# A nanobody against 5-hydroxyisourate hydrolase

The target is 5-hydroxyisourate hydrolase from Candidatus Kentron sp. LFY: MMNISVHILDMADGRGATEVPIRLEREISPGQSIVVFVGITLPDGRRMDLLPKKAPMGIYRMIIDSGAYFARRDIVARFPRILITFRADQDVNYHLPVYIGPHAFQTYRGS

The starting binder is a nanobody: QVQLVESGGGSVQAGGSLRLSCAASGNTYRIILMGWFRQGPGKEREGVASIVTYFGDTYYTDSVKGRFTISQDNAKNTIYLQMNSLKPEDTAMYFCAGAEYGYLSPLDPAGYKYWGRGTQVTVSS

A model of the two together, with the target as the first chain:
Amino acid sequence: MMNISVHILDMADGRGATEVPIRLEREISPGQSIVVFVGITLPDGRRMDLLPKKAPMGIYRMIIDSGAYFARRDIVARFPRILITFRADQDVNYHLPVYIGPHAFQTYRGS
Amino acid sequence: QVQLVESGGGSVQAGGSLRLSCAASGNTYRIILMGWFRQGPGKEREGVASIVTYFGDTYYTDSVKGRFTISQDNAKNTIYLQMNSLKPEDTAMYFCAGAEYGYLSPLDPAGYKYWGRGTQVTVSS
């Protein structure tokens, strides 16, 4: 069953970025998307089940409110929101690791 | 760990306005969805309006569109429901609710973890 999961890590200490607001969208046509999931990361920086049952394949977009995370630490992030668009077109788990810092972020295909 | 306290309910004549407030306290960073629900006499609890706190998306049930507005003041950890052009069928106990995550149904009460005690709204003709 197709699934999307995320693990957000703080670049400064390599630990999970706790309680980061995230939003997952699916593109339904050019310029039009629907909200699929909203939530916060768990204390270890993870959310493992971002899709409801029987979610369609397609183009998904993850929005990460990195700014809210760093603001709680009295840090103004250069990247207050991070947007990652990716294709989910196979019946597999799409795991998205994301390292965040105030002045940089990095993601790659996990697994 | 999150507490929700509603205020602003009362009695008003049809056509009037009321503004409900819901103050959140505790670990408010955990709340991504907040909403207003209502339960009228002999009816099931239904979603009225909701807002995604960090992202600003708003949702309304059809019967209140154009009349009700949900808004937030993040500095006070408070959401509001401005209710205009009130009708007798808006009479209900209104509840504030919060959630740490949500799927595609932001007006479904089953998706909400934290609940206030409710505030009564009565609209007379």
């Amino acid at each position: 069953m197709m699934n999307i999961s995320v693990h957000i890590l703080d670049m400064a200490d390599g630990r999970g970025a706790t309680e980061v607001p995230i939003r997952l969208e699916r593109e339904i046509s050019p310029g039009q998307s629907i909200v699929v999931f909203v939530g916060i990361t768990l204390p270890d920086g993870r959310r493992m089940d971002l899709l409801p049952k029987k979610a369609p394949m397609g183009i998904y977009r993850m929005i990460i409110d990195s700014g809210a995370y760093f603001a709680r630490r009295d840090i103004v992030a250069r990247f207050p929101r991070i947007l990652i668009t990716f294709r989910a077109d196979q019946d597999v788990n799409y795991h998205l690791p994301v390292y965040i810092g105030p002045h940089a972020f990095q993601t790659y295909r996990g697994s | 760990q999150v507490q929700l306290v509603e205020s602003g309910g009362g009695s008003v004549q049809a056509g009037g306005s009321l503004r409900l407030s819901c103050a959140a306290s505790g670990n408010t960073y955990r709340i991504i969805l907040m909403g207003w629900f209502r339960q009228g006499p002999g009816k099931e609890r239904e979603g009225v309006a909701s807002i995604v706190t960090y992202f600003g998306d708003t949702y309304y049930t059809d019967s209140v569109k154009g009349r009700f507005t949900i808004s937030q003041d993040n500095a006070k950890n408070t959401i509001y429901l401005q209710m205009n052009s009130l009708k007798p069928e808006d009479t209900a106990m209104y509840f504030c609710a919060g959630a740490e995550y949500g799927y595609l149904s932001p007006l479904d009460p089953a998706g909400y973890k934290y609940w206030g005690r409710g505030t009564q709204v009565t609209v007379s003709s």

The site is built mainly from target strands, where the nonpolar P21, F37, V38 and I40 lie among the charged E19, R23 and R47. The nanobody's first binding loop, CDR1, reaches target E19, I40 and R72. CDR2 covers the patch around target P21 and I63, while CDR3 forms backbone hydrogen bonds with target V38 and I40. Residues are numbered sequentially along each chain, not by an antibody scheme.

All structures and effects described here are predictions, and none rests on a measurement. Each mutant is made from, and compared with, the best design so far, called the reference. Substitutions are always in the binder.

## The CDR3 backbone and the CDR2 patch

The substitution G102D raises predicted affinity, and the mutant becomes the reference. Aspartate keeps the backbone hydrogen bond that glycine makes with target V38. Nearby, binder L104 gains packing against target V35 and F37, while binder L33 loses its contact with target V38. The new side chain has no steady partner, so the benefit may come from restricting a flexible loop.

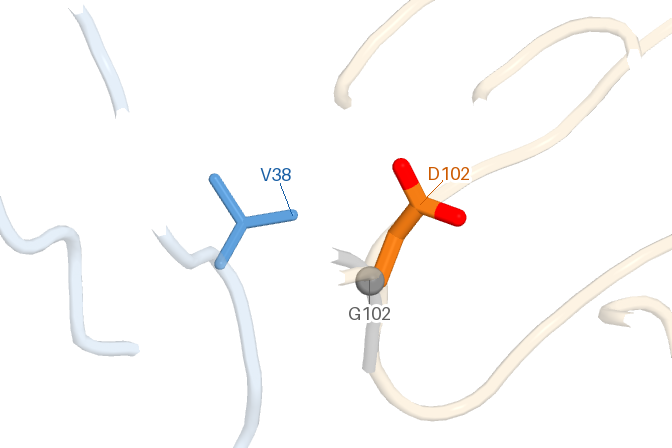
G102D beside target V38, with the old side chain in gray, the new one in orange and target residues in blue. These views use one predicted model apiece and draw its polar contacts as dashes; some don't hold up in repeat predictions, and the text doesn't count them.

With F55Y and D57E together, predicted affinity falls sharply. In the reference, binder F55 nestles among target P21, I22, R23, I63 and D65, and binder D57 forms a salt bridge with target R23. The mutant cannot be placed reliably on the target. An added hydroxyl or a longer acid could each upset a close fit.

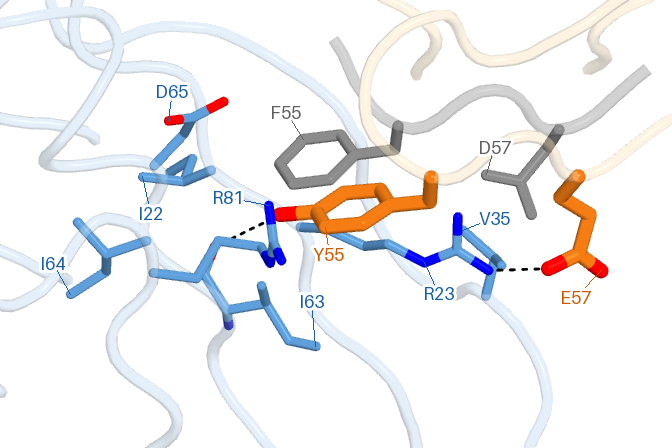
F55Y and D57E with target I22, R23, I63 and D65.

F55L alone also brings a large fall in predicted affinity, again with no dependable binding geometry. Leucine is hydrophobic but lacks the broad, flat face that phenylalanine presents to the patch around target P21 and I63. This suggests that shape matters here as well as nonpolar character.

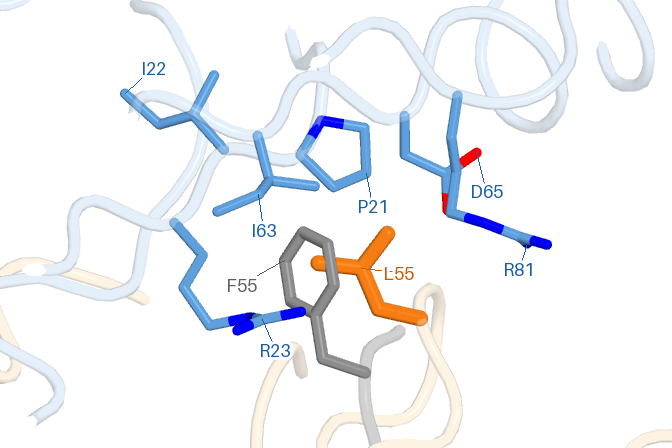
F55L among target P21, I22, R23, I63 and D65.

## Aromatic side chains and their neighbours

Predicted affinity falls steeply with Y101G. The tyrosine lies against target F37 and R47, whereas glycine holds no lasting contact. Binder D102 now reaches both residues, forming a salt bridge with the arginine, but the backbone hydrogen bonds to target V38 and I40 are lost. The side chain at 101 probably helps keep CDR3 aligned with the strand.

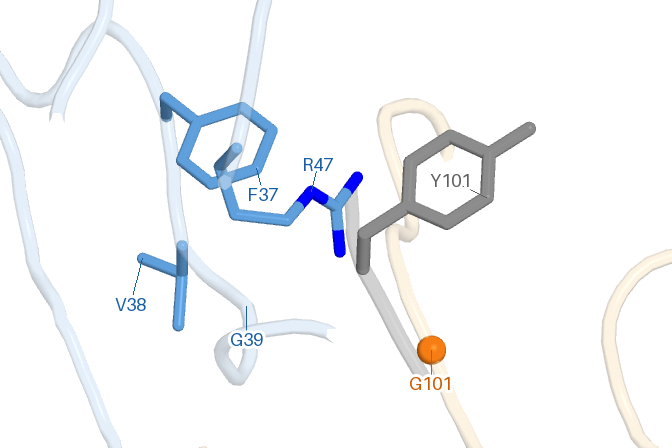
Y101G with target F37, V38, G39 and R47.

The mutant carrying Y54W and F55Y falls far below the reference in predicted affinity. Binder Y54 normally rests on target P21 and A68, next to the patch filled by binder F55. Enlarging both rings leaves the complex without a trustworthy model. Crowding is plausible, though it cannot be assigned to either substitution.

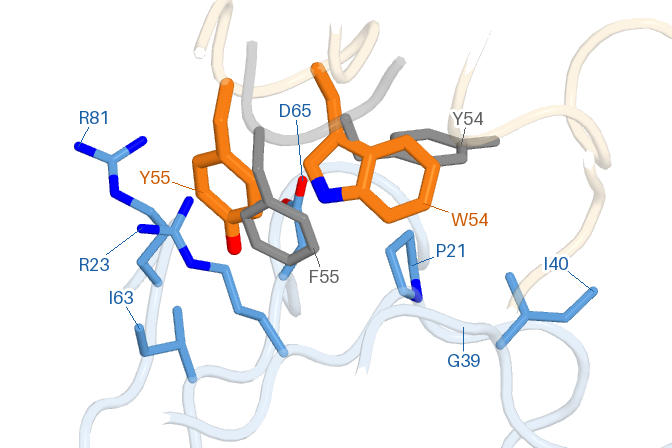
Y54W and F55Y near target P21, R23, I63 and R81.

Combining Y29I with Y103N makes predicted affinity fall a long way. Isoleucine keeps the tyrosine's contact with target R72 but not with E19. Binder Y103 spans target F37, L50, L51 and P52 and hydrogen-bonds to the backbone of target D49. Asparagine, presumably too short, retains none of this. The backbone bond from binder E100 to target I40 also disappears.

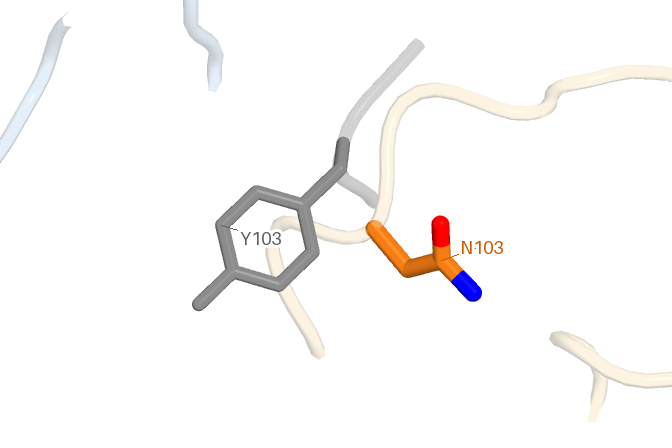
Y103N, with the old binder laid onto the new pose and no target residue near enough to draw.

For N27H with D102M, the result is a large fall in predicted affinity. Binder N27 only grazes target E19, and histidine finds no regular partner. Methionine keeps the backbone bond to target V38 and adds packing on target V35 and V38. However, CDR3 loses its bond to target I40 and its packing on target R47 and L50, so the new contacts may come at the neighbours' expense.

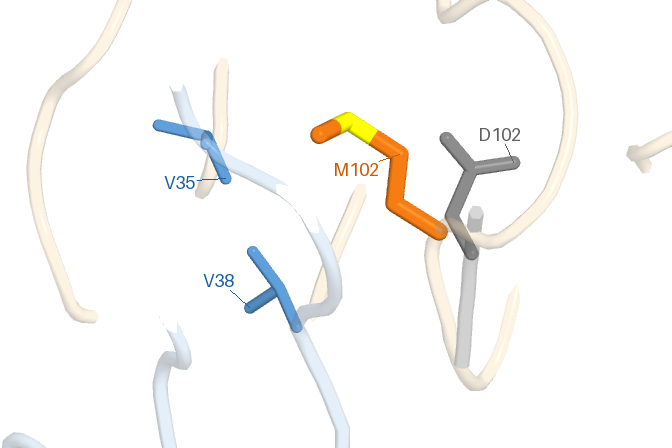
D102M beside target V35 and V38.

Y29R paired with D102V sends predicted affinity sharply down. The original residues supply packing on target E19 and R72 and the backbone bond to target V38, respectively. The mutant's placement is too uncertain to show what replaces these contacts, and this pair alone cannot separate the two effects.

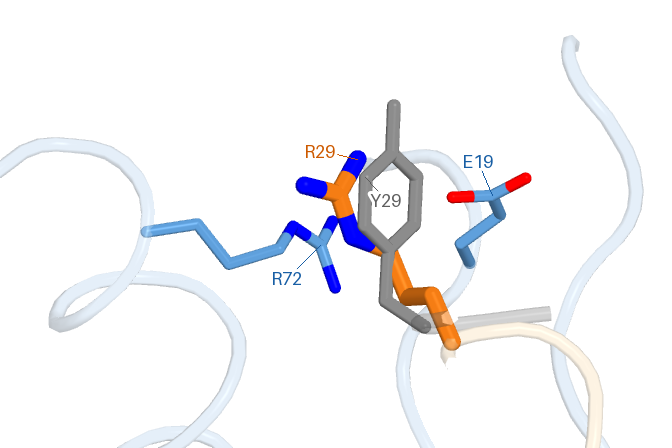
Y29R with target E19 and R72.

Predicted affinity falls with Y101S. Serine still touches target F37 and replaces the ring's packing on target R47 with a hydrogen bond. Elsewhere, binder I32 leaves target P21, and binder L104 leaves target F37. The loss is milder than with glycine, consistent with a small side chain doing part of the tyrosine's job.

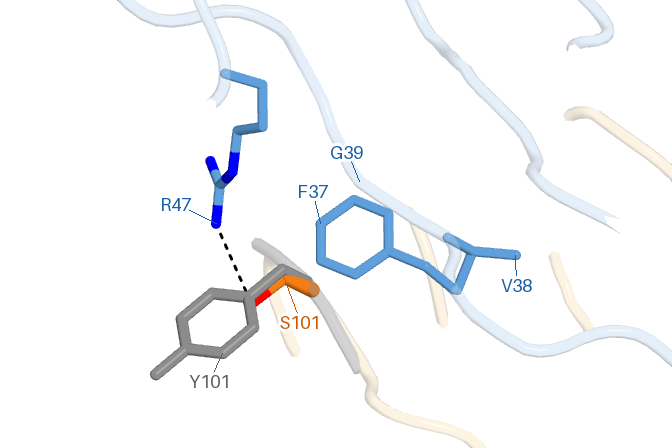
Y101S next to target F37 and R47.

When Y29G accompanies F55L, predicted affinity falls heavily, and no reliable pose emerges. Glycine removes the ring that meets target E19 and R72, while leucine replaces the ring at the patch around target I63. Since F55L is very costly alone, this mutant says little about position 29.

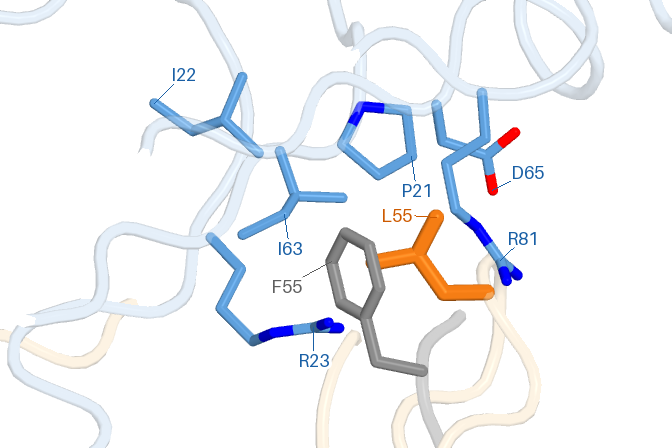
F55L at the patch formed by target P21, I22, R23, I63 and D65.

## The charged edge and the strand beside CDR3

With Y29R and L104G, predicted affinity rises, and both substitutions pass into the reference. Arginine forms a salt bridge with target E19, where tyrosine only packed, and stays against target R72 despite their like charges. Glycine gives up leucine's packing on target V35 and F37 but makes a backbone hydrogen bond with target V36.

Either exchange could account for the gain, which comes despite the loss of binder I32's contact with target P21 and binder E100's bond to target I40. Y29R also appeared in a much poorer mutant, which shows the risk of judging a substitution from one pairing.

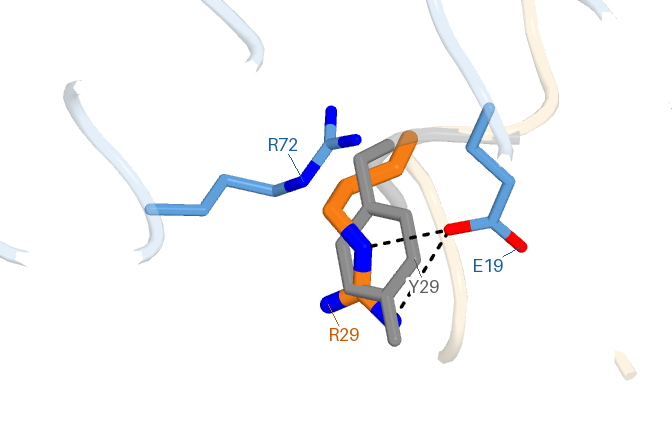
Y29R alongside target E19 and R72.

On its own, D102V causes a steep fall in predicted affinity. The backbone bond to target V38 survives, and binder Y59 and P106 gain contact with target V35, but binder Y54 loses its hydrogen bond to target R81. The local contacts do not explain so large an effect. A branched, nonpolar residue may change how the whole nanobody sits.

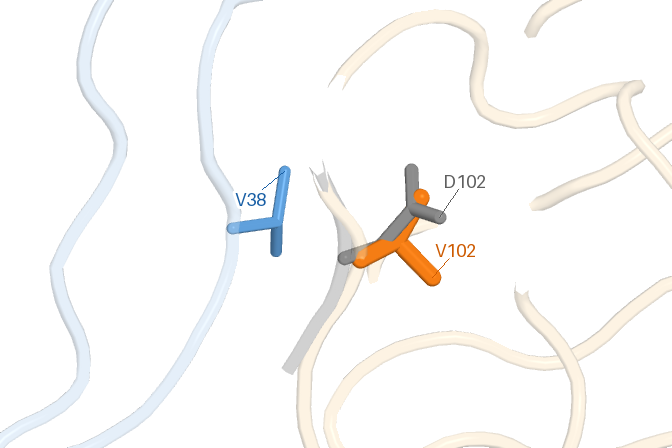
D102V beside target V38.

Y103R leaves predicted affinity about level, and the reference keeps its tyrosine. Arginine preserves the packing on target F37 and the hydrogen bond to the backbone of target D49. It gives up contact with target L50, L51 and P52, and binder G104 loses its bond to target V36. A long side chain with a hydrogen-bond donor at its tip seems able to stand in for the ring.

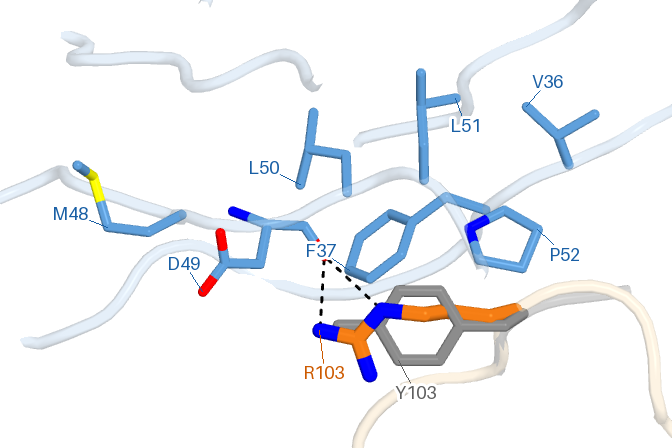
Y103R with target F37, D49, L50, L51 and P52.

Predicted affinity falls markedly when D102Y is joined by G104L. Both positions keep their backbone bonds. Tyrosine adds packing on target V35 and V38, and leucine on target V36 and P52, while binder V52 loses touch with target V38. The contacts offer no clear cause, but added hydrophobic packing along this strand again fails to yield a better design.

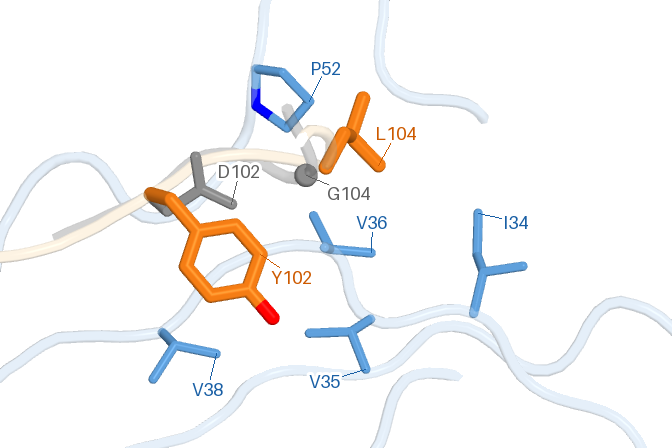
D102Y and G104L with target V35, V36, V38 and P52.

A large fall in predicted affinity follows D102T with Y103Q. Threonine keeps the backbone bond to target V38 and also leans on that residue. Glutamine hydrogen-bonds to the backbone of target D49, L50 and L51 but lacks tyrosine's contact with target F37. The changes elsewhere match those of D102V, including the lost bond to target R81, which hints that the similarly branched threonine contributes.

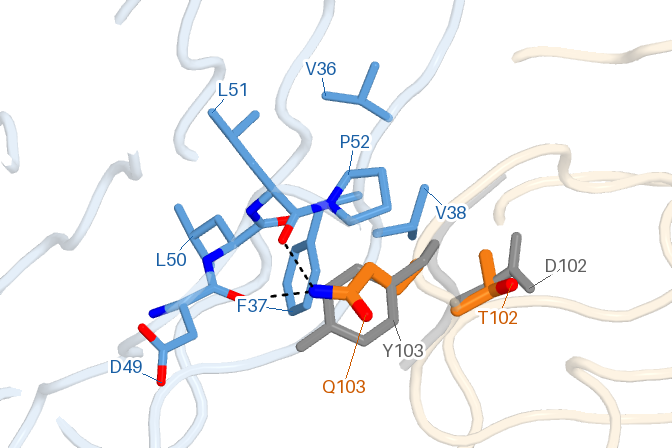
D102T and Y103Q near target F37, V38, D49, L50 and L51.

## CDR2 and the flanking loops

F55A together with Y103N lowers predicted affinity greatly. Both substitutions remove a ring, one from the patch around target I63 and the other from between target F37 and P52. No convincing arrangement of the complex remains, in keeping with the other mutants that replace binder F55.

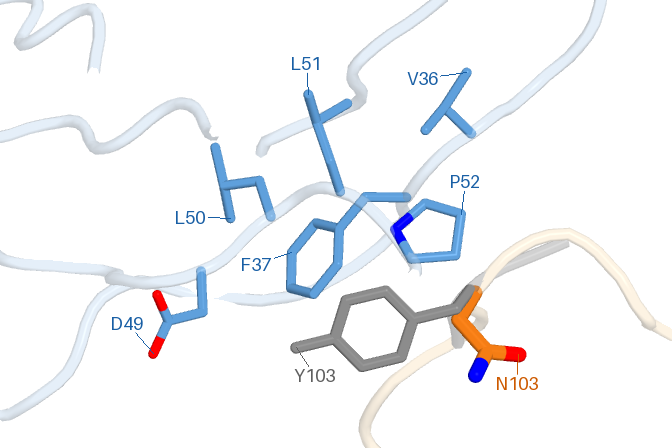
Y103N with target F37, D49, L51 and P52.

In the mutant with R30Y and Y101I, predicted affinity falls. Tyrosine at 30 contacts target E19 and I40 but cannot reproduce arginine's salt bridge, and binder R29 moves off target R72. Isoleucine at 101 still meets target F37. The lost charge pair, the lost ring or both may be responsible.

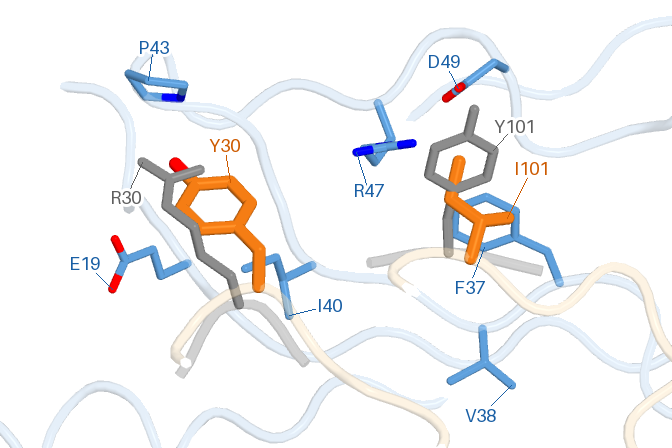
R30Y and Y101I with target E19, F37, I40 and R47.

V52L with P106L raises predicted affinity, and this mutant becomes the reference. Leucine at 52 rests on target V38, as valine does, while neither residue at 106 makes a persistent target contact. Binder I32 regains target P21, and binder G104 loses its bond to target V36. A snugger fit at 52 or a freer backbone without proline could explain the rise, but the contacts do not settle which.

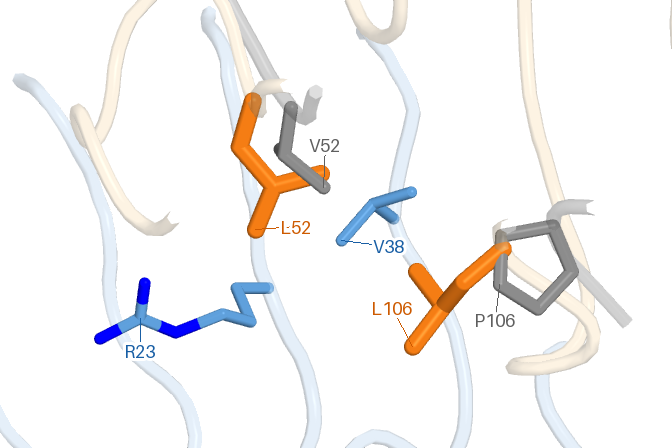
V52L and P106L with target R23 and V38.

## The whole interface

The best design overall carries Y29R, V52L, G102D, L104G and P106L. Its predicted affinity is far above that of the starting nanobody, and its interface is modelled with confidence.

Its sequence is: QVQLVESGGGSVQAGGSLRLSCAASGNTRRIILMGWFRQGPGKEREGVASILTYFGDTYYTDSVKGRFTISQDNAKNTIYLQMNSLKPEDTAMYFCAGAEYDYGSLLDPAGYKYWGRGTQVTVSS

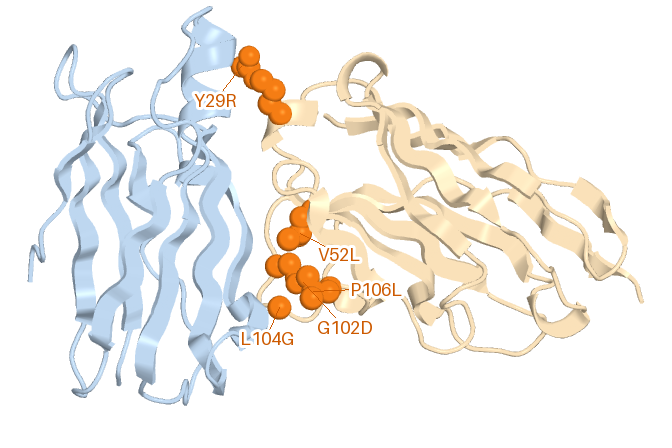
The final complex, with the target in pale blue, the binder in pale orange and the side chains that differ from the start as orange spheres.

The predictions favor phenylalanine at binder position 55, fitted against target P21, I22, R23, I63 and D65. Every mutant that replaces it fares far worse, although only leucine is tested alone. Around it, the best design uses binder Y54 for packing, D57 to pair with target R23, and the aliphatic I32 and L52 to cover target V38. Binder R29 offers a positive charge to target E19, and binder R30 lies on target I40. The benefits of R29, L52, G104 and L106 in the binder are seen only in paired substitutions.

Along CDR3, the predictions favor tyrosine at 101 against target F37 and R47, and aspartate at 102 with its backbone bonded to target V38. Position 103 suits a side chain that reaches both target F37 and the backbone of target D49, as tyrosine and arginine do. The changes they discourage are reshaping position 55, shortening 101 or 103, and placing bulky or branched residues at 102, even when these add contacts.